# Side-chain replacements in a minibinder against methylmalonyl-CoA epimerase

The surface this binder covers on mitochondrial methylmalonyl-CoA epimerase from Psoroptidia is a patchwork of strands, loops and short helices, mixing nonpolar and charged side chains. The binder has 70 residues and four helices. All structures and binding outcomes here are computed predictions, not measurements.

Target sequence: MLRIYSKNLLISMMCQKRLPHQTFKRYNNSNSSGSSWKILRLNHIAIASKTIEESSTLYKDKFRMETSDKHAQPDHGVNTMFVDCGNTKIELLDPIADCKSPIENFLDKNPTGGIHHLCFEVDNLDAACLDLRQRGLRLLSDRPKIGAHGKPVIFCHPKDCSGVLIELEQA

Starting binder: QTINILILILLLNLAMEDTADEAAREFLRFVGNTDVTEDQVRQLFDAFLFFMGNVYGLDEEEVIARRRRQ

Backbone model:
Amino acid sequence: MLRIYSKNLLISMMCQKRLPHQTFKRYNNSNSSGSSWKILRLNHIAIASKTIEESSTLYKDKFRMETSDKHAQPDHGVNTMFVDCGNTKIELLDPIADCKSPIENFLDKNPTGGIHHLCFEVDNLDAACLDLRQRGLRLLSDRPKIGAHGKPVIFCHPKDCSGVLIELEQA
Amino acid sequence: QTINILILILLLNLAMEDTADEAAREFLRFVGNTDVTEDQVRQLFDAFLFFMGNVYGLDEEEVIARRRRQ
């Protein structure tokens, strides 16, 4: 039996195509207790480049997004600029000359720049460290350090994170 | 740059390397190119030992043996 579809019906069917929806779930396989810590939000995505002046033009001029001023963090060897994305932010980074910089080796391997790390904000960083170490996640340091934004942070080894450098930051 | 921040930067640089030997070479490069006191070198070495044990499963004796070969 041949079916005839109107143009408007076919357009409606094509426009209503849905990707498979994944439901967000928190898996709690512990006994009767809840987790001792949790991810609160994606705090930022850090993008390293040789100069913020160049990397910021995409966001400021082409996307017309709101940005912070460029701020020097000489103790951490980077300049920073935030780009407001509404529900999170982009942290643009470039290295400060004459300082040790955590992005210099990254930029040697990635001279056009790229995503340096993701930062998740956690409610209890010390509890996160204990739990994640016990569960076999490799953390780069034995204890949290003060990050560029004045908060305690710790980094997860990218080989345990599908090649992504992940920062956990105390809320 | 304070010692705790230099340690953080070192660990991030070590995480960019693919092998224990490359990480050991990066440690020597970092210390040699950083204006640090003898006490600060010791603190950087302790952080490096933690990293090598945690990431590569090498104890202090194994790390020292690798450093001597380089």

At the start, binder helix 1 runs from target D75 and H76 across P102, F155 and L140. Helix 2 lies beside target K100 and N105, while helix 3 covers target R138 to D142 and H157. Each step is made from, and compared with, the best design so far.

## Step 1: E26→R and Y56→F

E26→R in helix 2 and Y56→F in helix 3 leave predicted affinity about the same, and neither is kept. R26 preserves the hydrogen bond to target N105 and adds a salt bridge to target D108. Y56 only grazes target K159 and F56 has no lasting contact, suggesting the hydroxyl is dispensable.

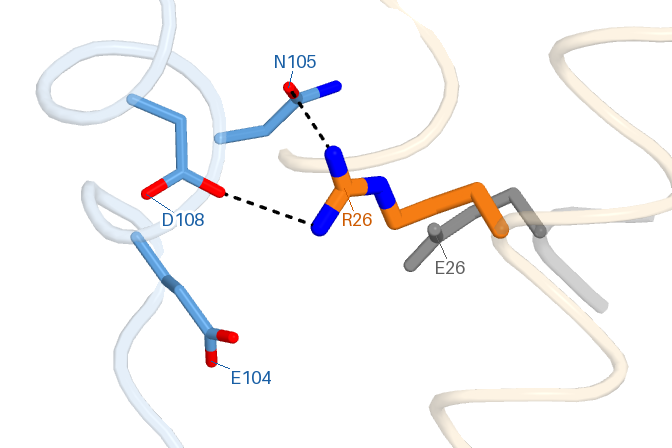
E26→R, with the old side chain gray, the new one orange, and target E104, N105 and D108 blue. Only one of the repeated predictions is pictured each time, with dashes for its possible hydrogen bonds; a bond that most other predictions lack is treated as absent in the text.

## Step 2: I7→R

With I7→R in helix 1, predicted affinity falls, so isoleucine stays. I7 just brushes target K145, whereas arginine puts a positive charge beside that lysine. Repulsion may explain why the pose shifts and binder L8 loses its own contact with K145.

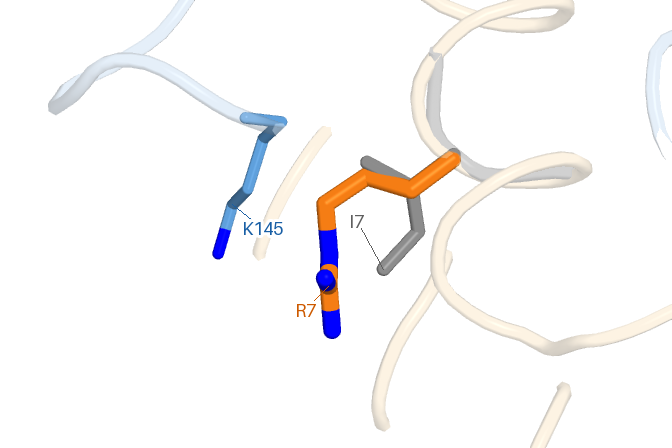
I7→R beside target K145, with the old binder laid onto the new pose.

## Step 3: Y56→R

Y56→R gives a far poorer predicted binder and is dropped. The variant cannot be placed reliably, and tyrosine's marginal contact with target K159 does not explain the loss. Since phenylalanine is tolerated, an aromatic ring here may support the binder's own fold.

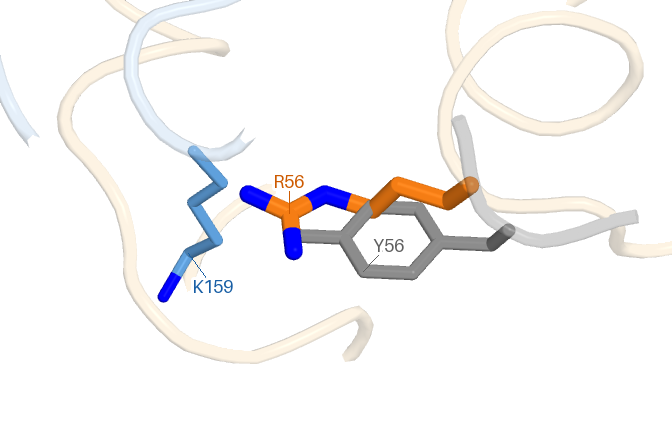
Y56→R near target K159.

## Step 4: L12→Q and G53→R

Predicted affinity rises with L12→Q in helix 1 and G53→R in helix 3, and both carry forward. Glutamine retains leucine's contacts with target P102 and F155 but gives up L165. Binder I7, N13 and A15 gain contacts with target K145, P102 and P158, respectively. Neither residue at position 53 steadily engages the target, though arginine favors a helix more than glycine does. Either replacement could be responsible.

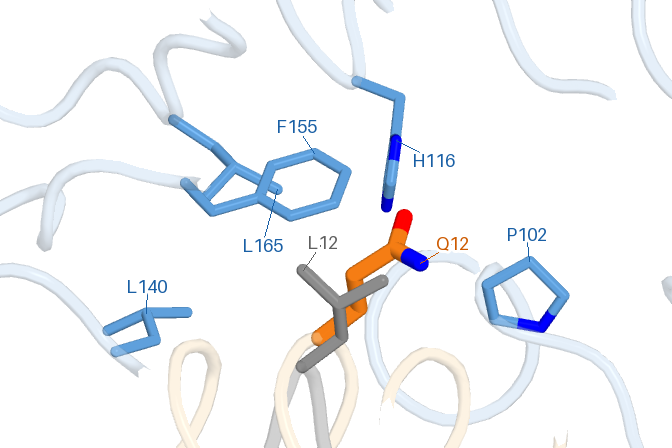
L12→Q among target P102, H116, L140, F155 and L165.

## Step 5: I9→Y

After I9→Y in helix 1, predicted affinity falls sharply, and the replacement is discarded. Isoleucine nestles among target H76, K100, S101 and P102. Tyrosine adds hydrogen bonds to H76 but leaves K100, while binder I5 and N13 lose their packing against target D75 and P102. The ring is probably too large to let the helix settle.

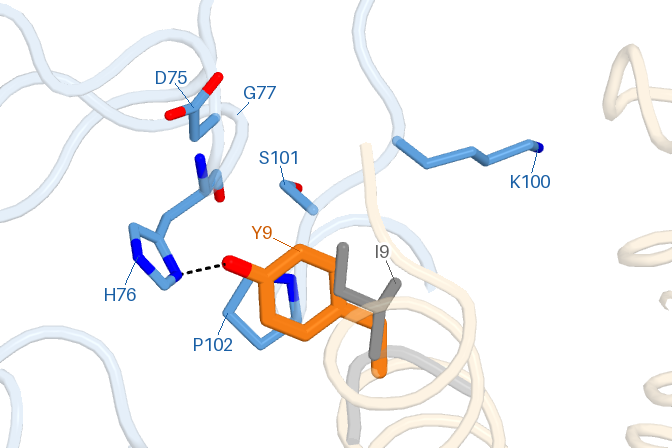
I9→Y with target H76, K100, S101 and P102.

## Step 6: N4→Y and F30→Y

Combining N4→Y in helix 1 with F30→Y in helix 2 makes a poorer predicted binder, so both are set aside. Position 4 still only skims target K145, and position 30 still rests against target K100. Binder Q1 and L6 even regain contact with K100, so the contacts leave this result unexplained.

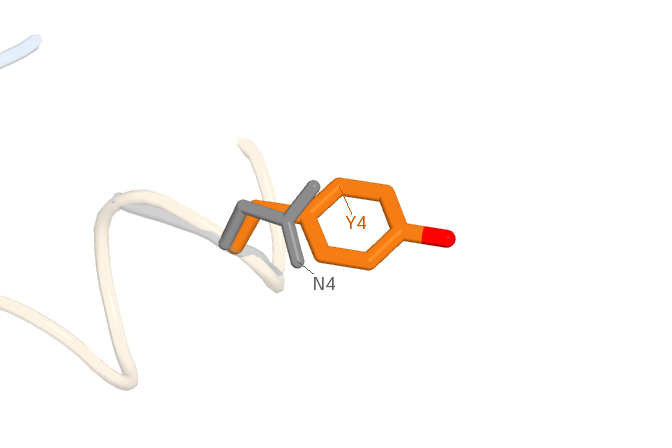
N4→Y, with the old binder laid onto the new pose and no target residue near enough to draw.

## Step 7: I5→S

I5→S in helix 1 makes a better predicted binder, which becomes the best design so far. Isoleucine simply lies against target D75 and H76; serine stays against both and hydrogen-bonds to them. The backbone of binder T2 also gains a hydrogen bond to target D75. A small hydroxyl-bearing side chain seems to suit this polar patch better than a branched hydrocarbon.

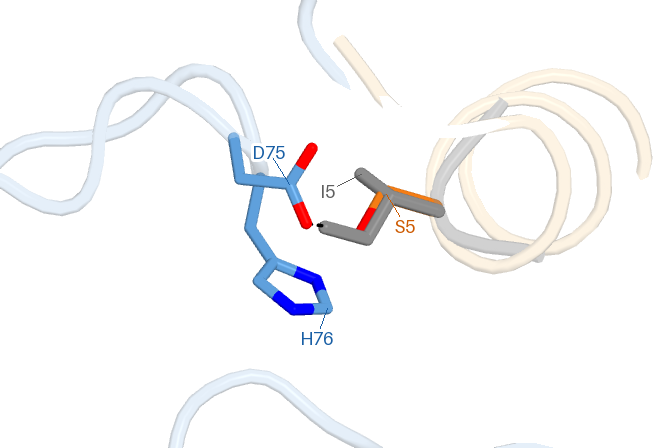
I5→S beside target D75 and H76, with the old binder laid onto the new pose.

## Step 8: Q1→R and E60→R

Predicted affinity holds roughly level with Q1→R at the N-terminus and E60→R in helix 4, and neither is retained. R1 keeps glutamine's hydrogen bonds to the target backbone at D75 and K100 but loses the one at P74. R60 trades a salt bridge with target R18 for a like-charge encounter, perhaps offset by new hydrogen bonds to the backbone of target M13 and Q16.

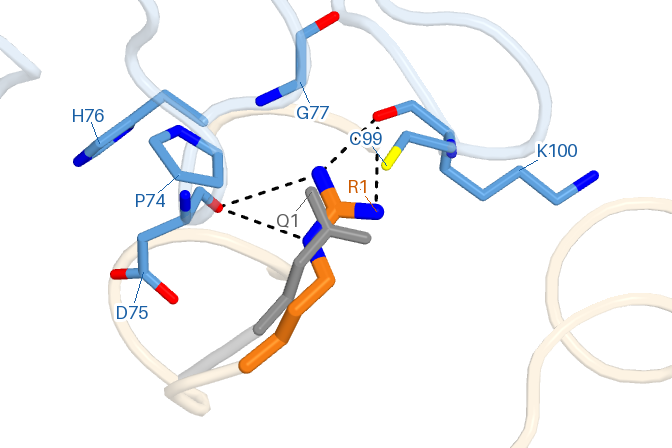
Q1→R near target P74, D75, C99 and K100.

## Step 9: D46→L

D46→L in helix 3 makes little difference to predicted affinity, and aspartate stays. Its salt bridge with target R18 disappears, as does the one from binder E60, and leucine finds no steady partner. These charge pairs apparently contribute little, as is common for exposed salt bridges.

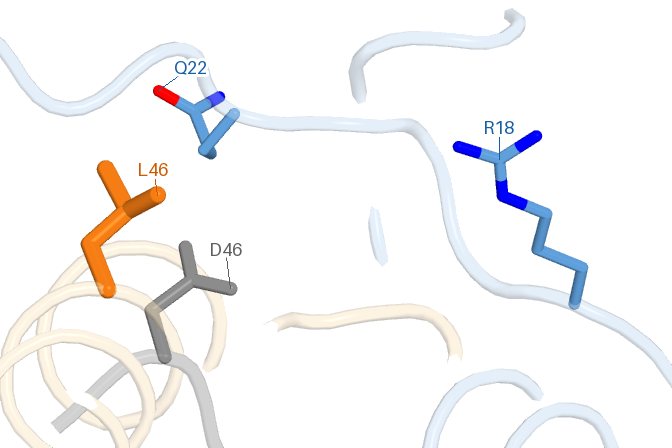
D46→L with target R18 and Q22.

## Step 10: V41→M and R42→I

The helix 3 pair V41→M and R42→I yields a comparable predicted binder and is not adopted. Both original residues touch target M13. I42 still does, while M41 reaches target L10 instead. The salt bridges to target R18 vanish again without evident cost.

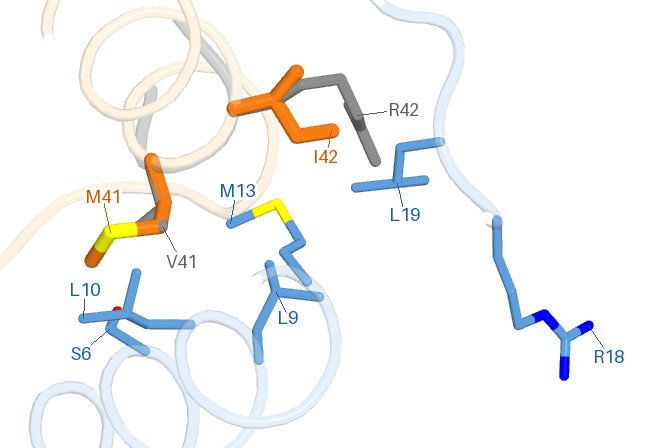
V41→M and R42→I near target L10, M13 and R18.

## Step 11: F50→E and I64→E

With F50→E in helix 3 and I64→E in helix 4, predicted affinity is essentially unchanged, so the best design so far stands. F50 covers target L140, S141 and D142. Glutamate leaves L140 and hydrogen-bonds to the D142 backbone despite the neighboring negative charge, while binder R53 gains a salt bridge to D142. E64 loses isoleucine's nonpolar contact with target M14. Gains and losses may cancel.

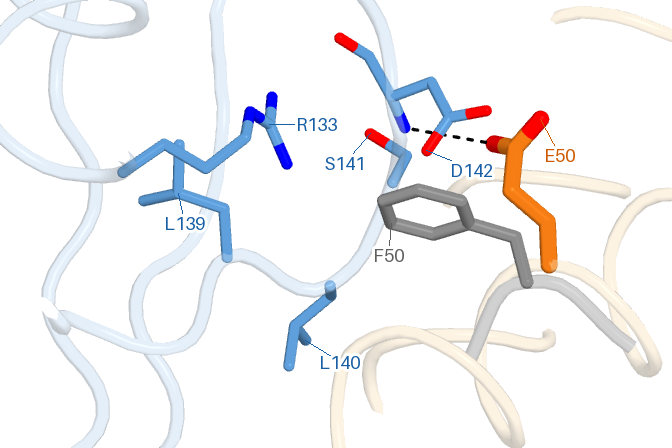
F50→E beside target L140, S141 and D142.

## Step 12: L8→R and N13→R

When helix 1 takes L8→R and N13→R, predicted affinity falls steeply, and neither survives. L8 sits against target K145, V153 and F155; arginine keeps only F155 of these and hydrogen-bonds to target H76 and the I146 backbone. R13 gains a salt bridge to target E104 but loses asparagine's hydrogen bond to the backbone of target N105. The pose shifts. Forcing a charge onto leucine's nonpolar site is a plausible cause, though the replacements are not tested separately.

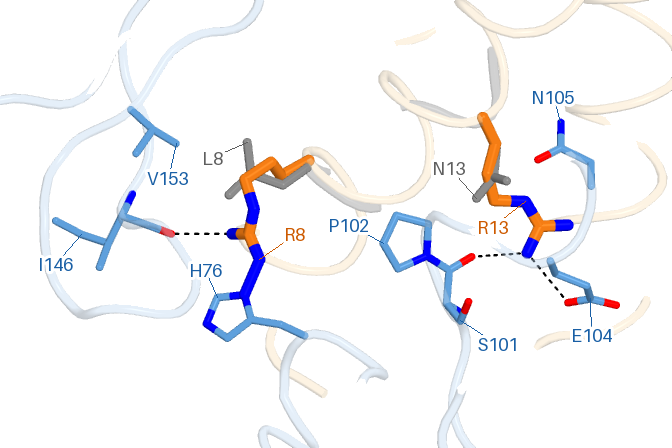
L8→R and N13→R among target H76, E104, N105, I146 and V153.

## Step 13: F50→E and R67→I

Pairing F50→E with R67→I in helix 4 produces a better predicted binder, and both carry forward. E50 again exchanges phenylalanine's broad contact for a hydrogen bond to the target D142 backbone, and binder R53 and N54 also engage D142. Where R67 touches target M14, isoleucine reaches both I11 and M14. The contrast with step 11 suggests that a nonpolar helix 4 face suits this greasy target helix, but neither replacement is isolated.

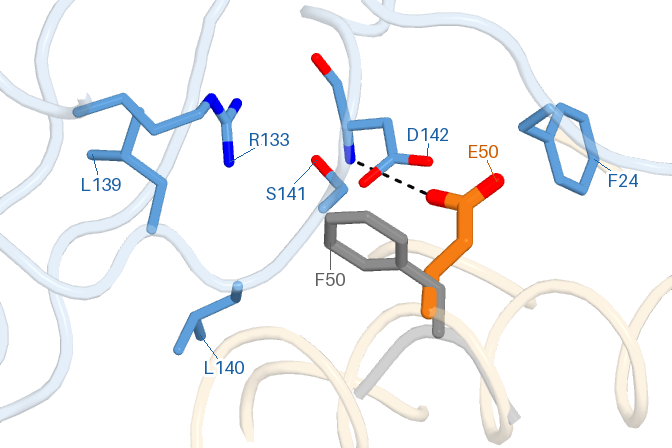
F50→E with target R133, L140, S141 and D142.

## Step 14: I9→Y and N33→F

The variant carrying I9→Y in helix 1 and N33→F in helix 2 is a much poorer predicted binder and is dropped. Beforehand, I9 fits between target H76 and the K100 to P102 loop, and the N33 backbone hydrogen-bonds to target K100. Afterward, the placement is too uncertain to read contacts. Step 5 suggests tyrosine could account for the loss, leaving phenylalanine's effect unknown.

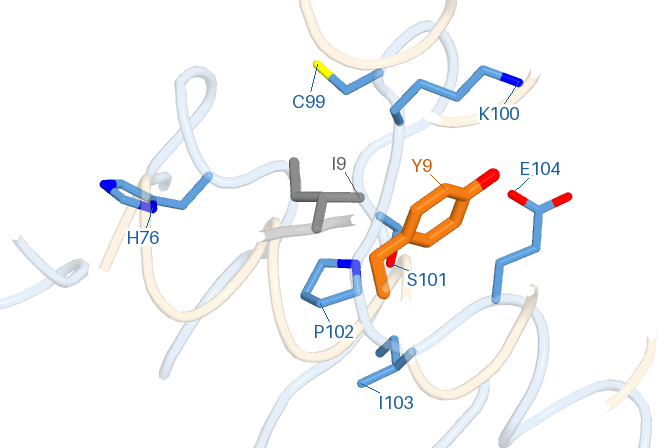
I9→Y near target H76, K100, S101 and P102, with the variant laid onto the earlier design's pose.

## Step 15: N33→E and E60→R

N33→E and E60→R hardly move predicted affinity, and neither is kept. E33 swaps a backbone hydrogen bond with target K100 for a salt bridge, but approaches the like-charged target E104. R60 again loses the bridge to target R18 and sits near its charge, this time hydrogen-bonding to the target M14 backbone. Each seems to bring both a benefit and a cost.

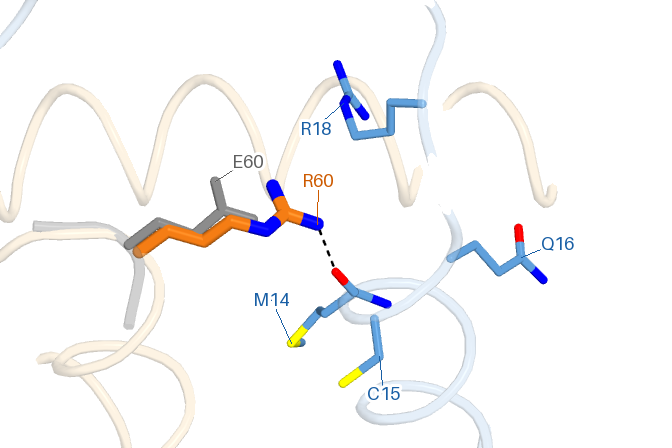
E60→R near target M14, C15, Q16 and R18.

## The final design

The best design overall comes from step 13 and carries I5→S, L12→Q, F50→E, G53→R and R67→I. It is a far better predicted binder than the start, with a confidently modelled interface.

Final binder: QTINSLILILLQNLAMEDTADEAAREFLRFVGNTDVTEDQVRQLFDAFLEFMRNVYGLDEEEVIARIRRQ

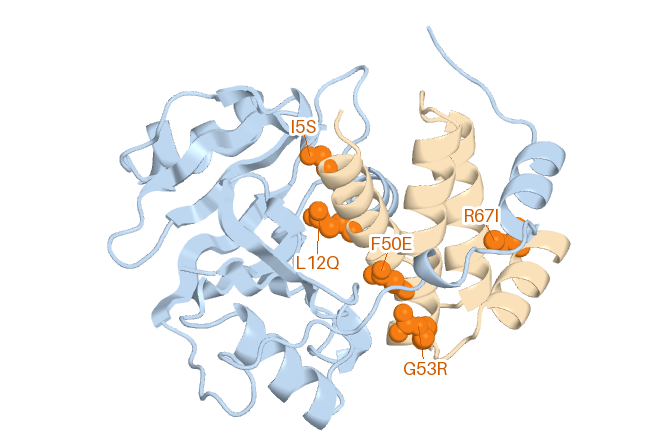
The whole final complex, with the target pale blue, the binder pale orange and side chains that differ from the start as orange spheres.

## What this target wants from a binder

The predictions favor a closely seated helix 1 as the core of the interface. That means a small hydrogen-bonding residue at binder position 5, facing target D75 and H76, and isoleucine at 9, against target H76 and the K100 to P102 loop. Paired replacements also support keeping leucine at 8, over target V153 and F155, and asparagine at 13, beside target S101 and N105. Binder position 12 accommodates glutamine.

Around that core, again on paired evidence, the predictions favor binder E50 and R53 in a polar network with target D142, and a nonpolar residue at 67 against target I11 and M14. Binder position 56 appears best left aromatic, despite its scant contact.

They disfavor a bulky ring at binder position 9, arginine at 7 or 56, the arginine pair at 8 and 13, and the tyrosine pair at 4 and 30. Salt bridges to target R18, K100 or D108 come and go with little change in predicted affinity, so they appear to matter less than the fit of helix 1.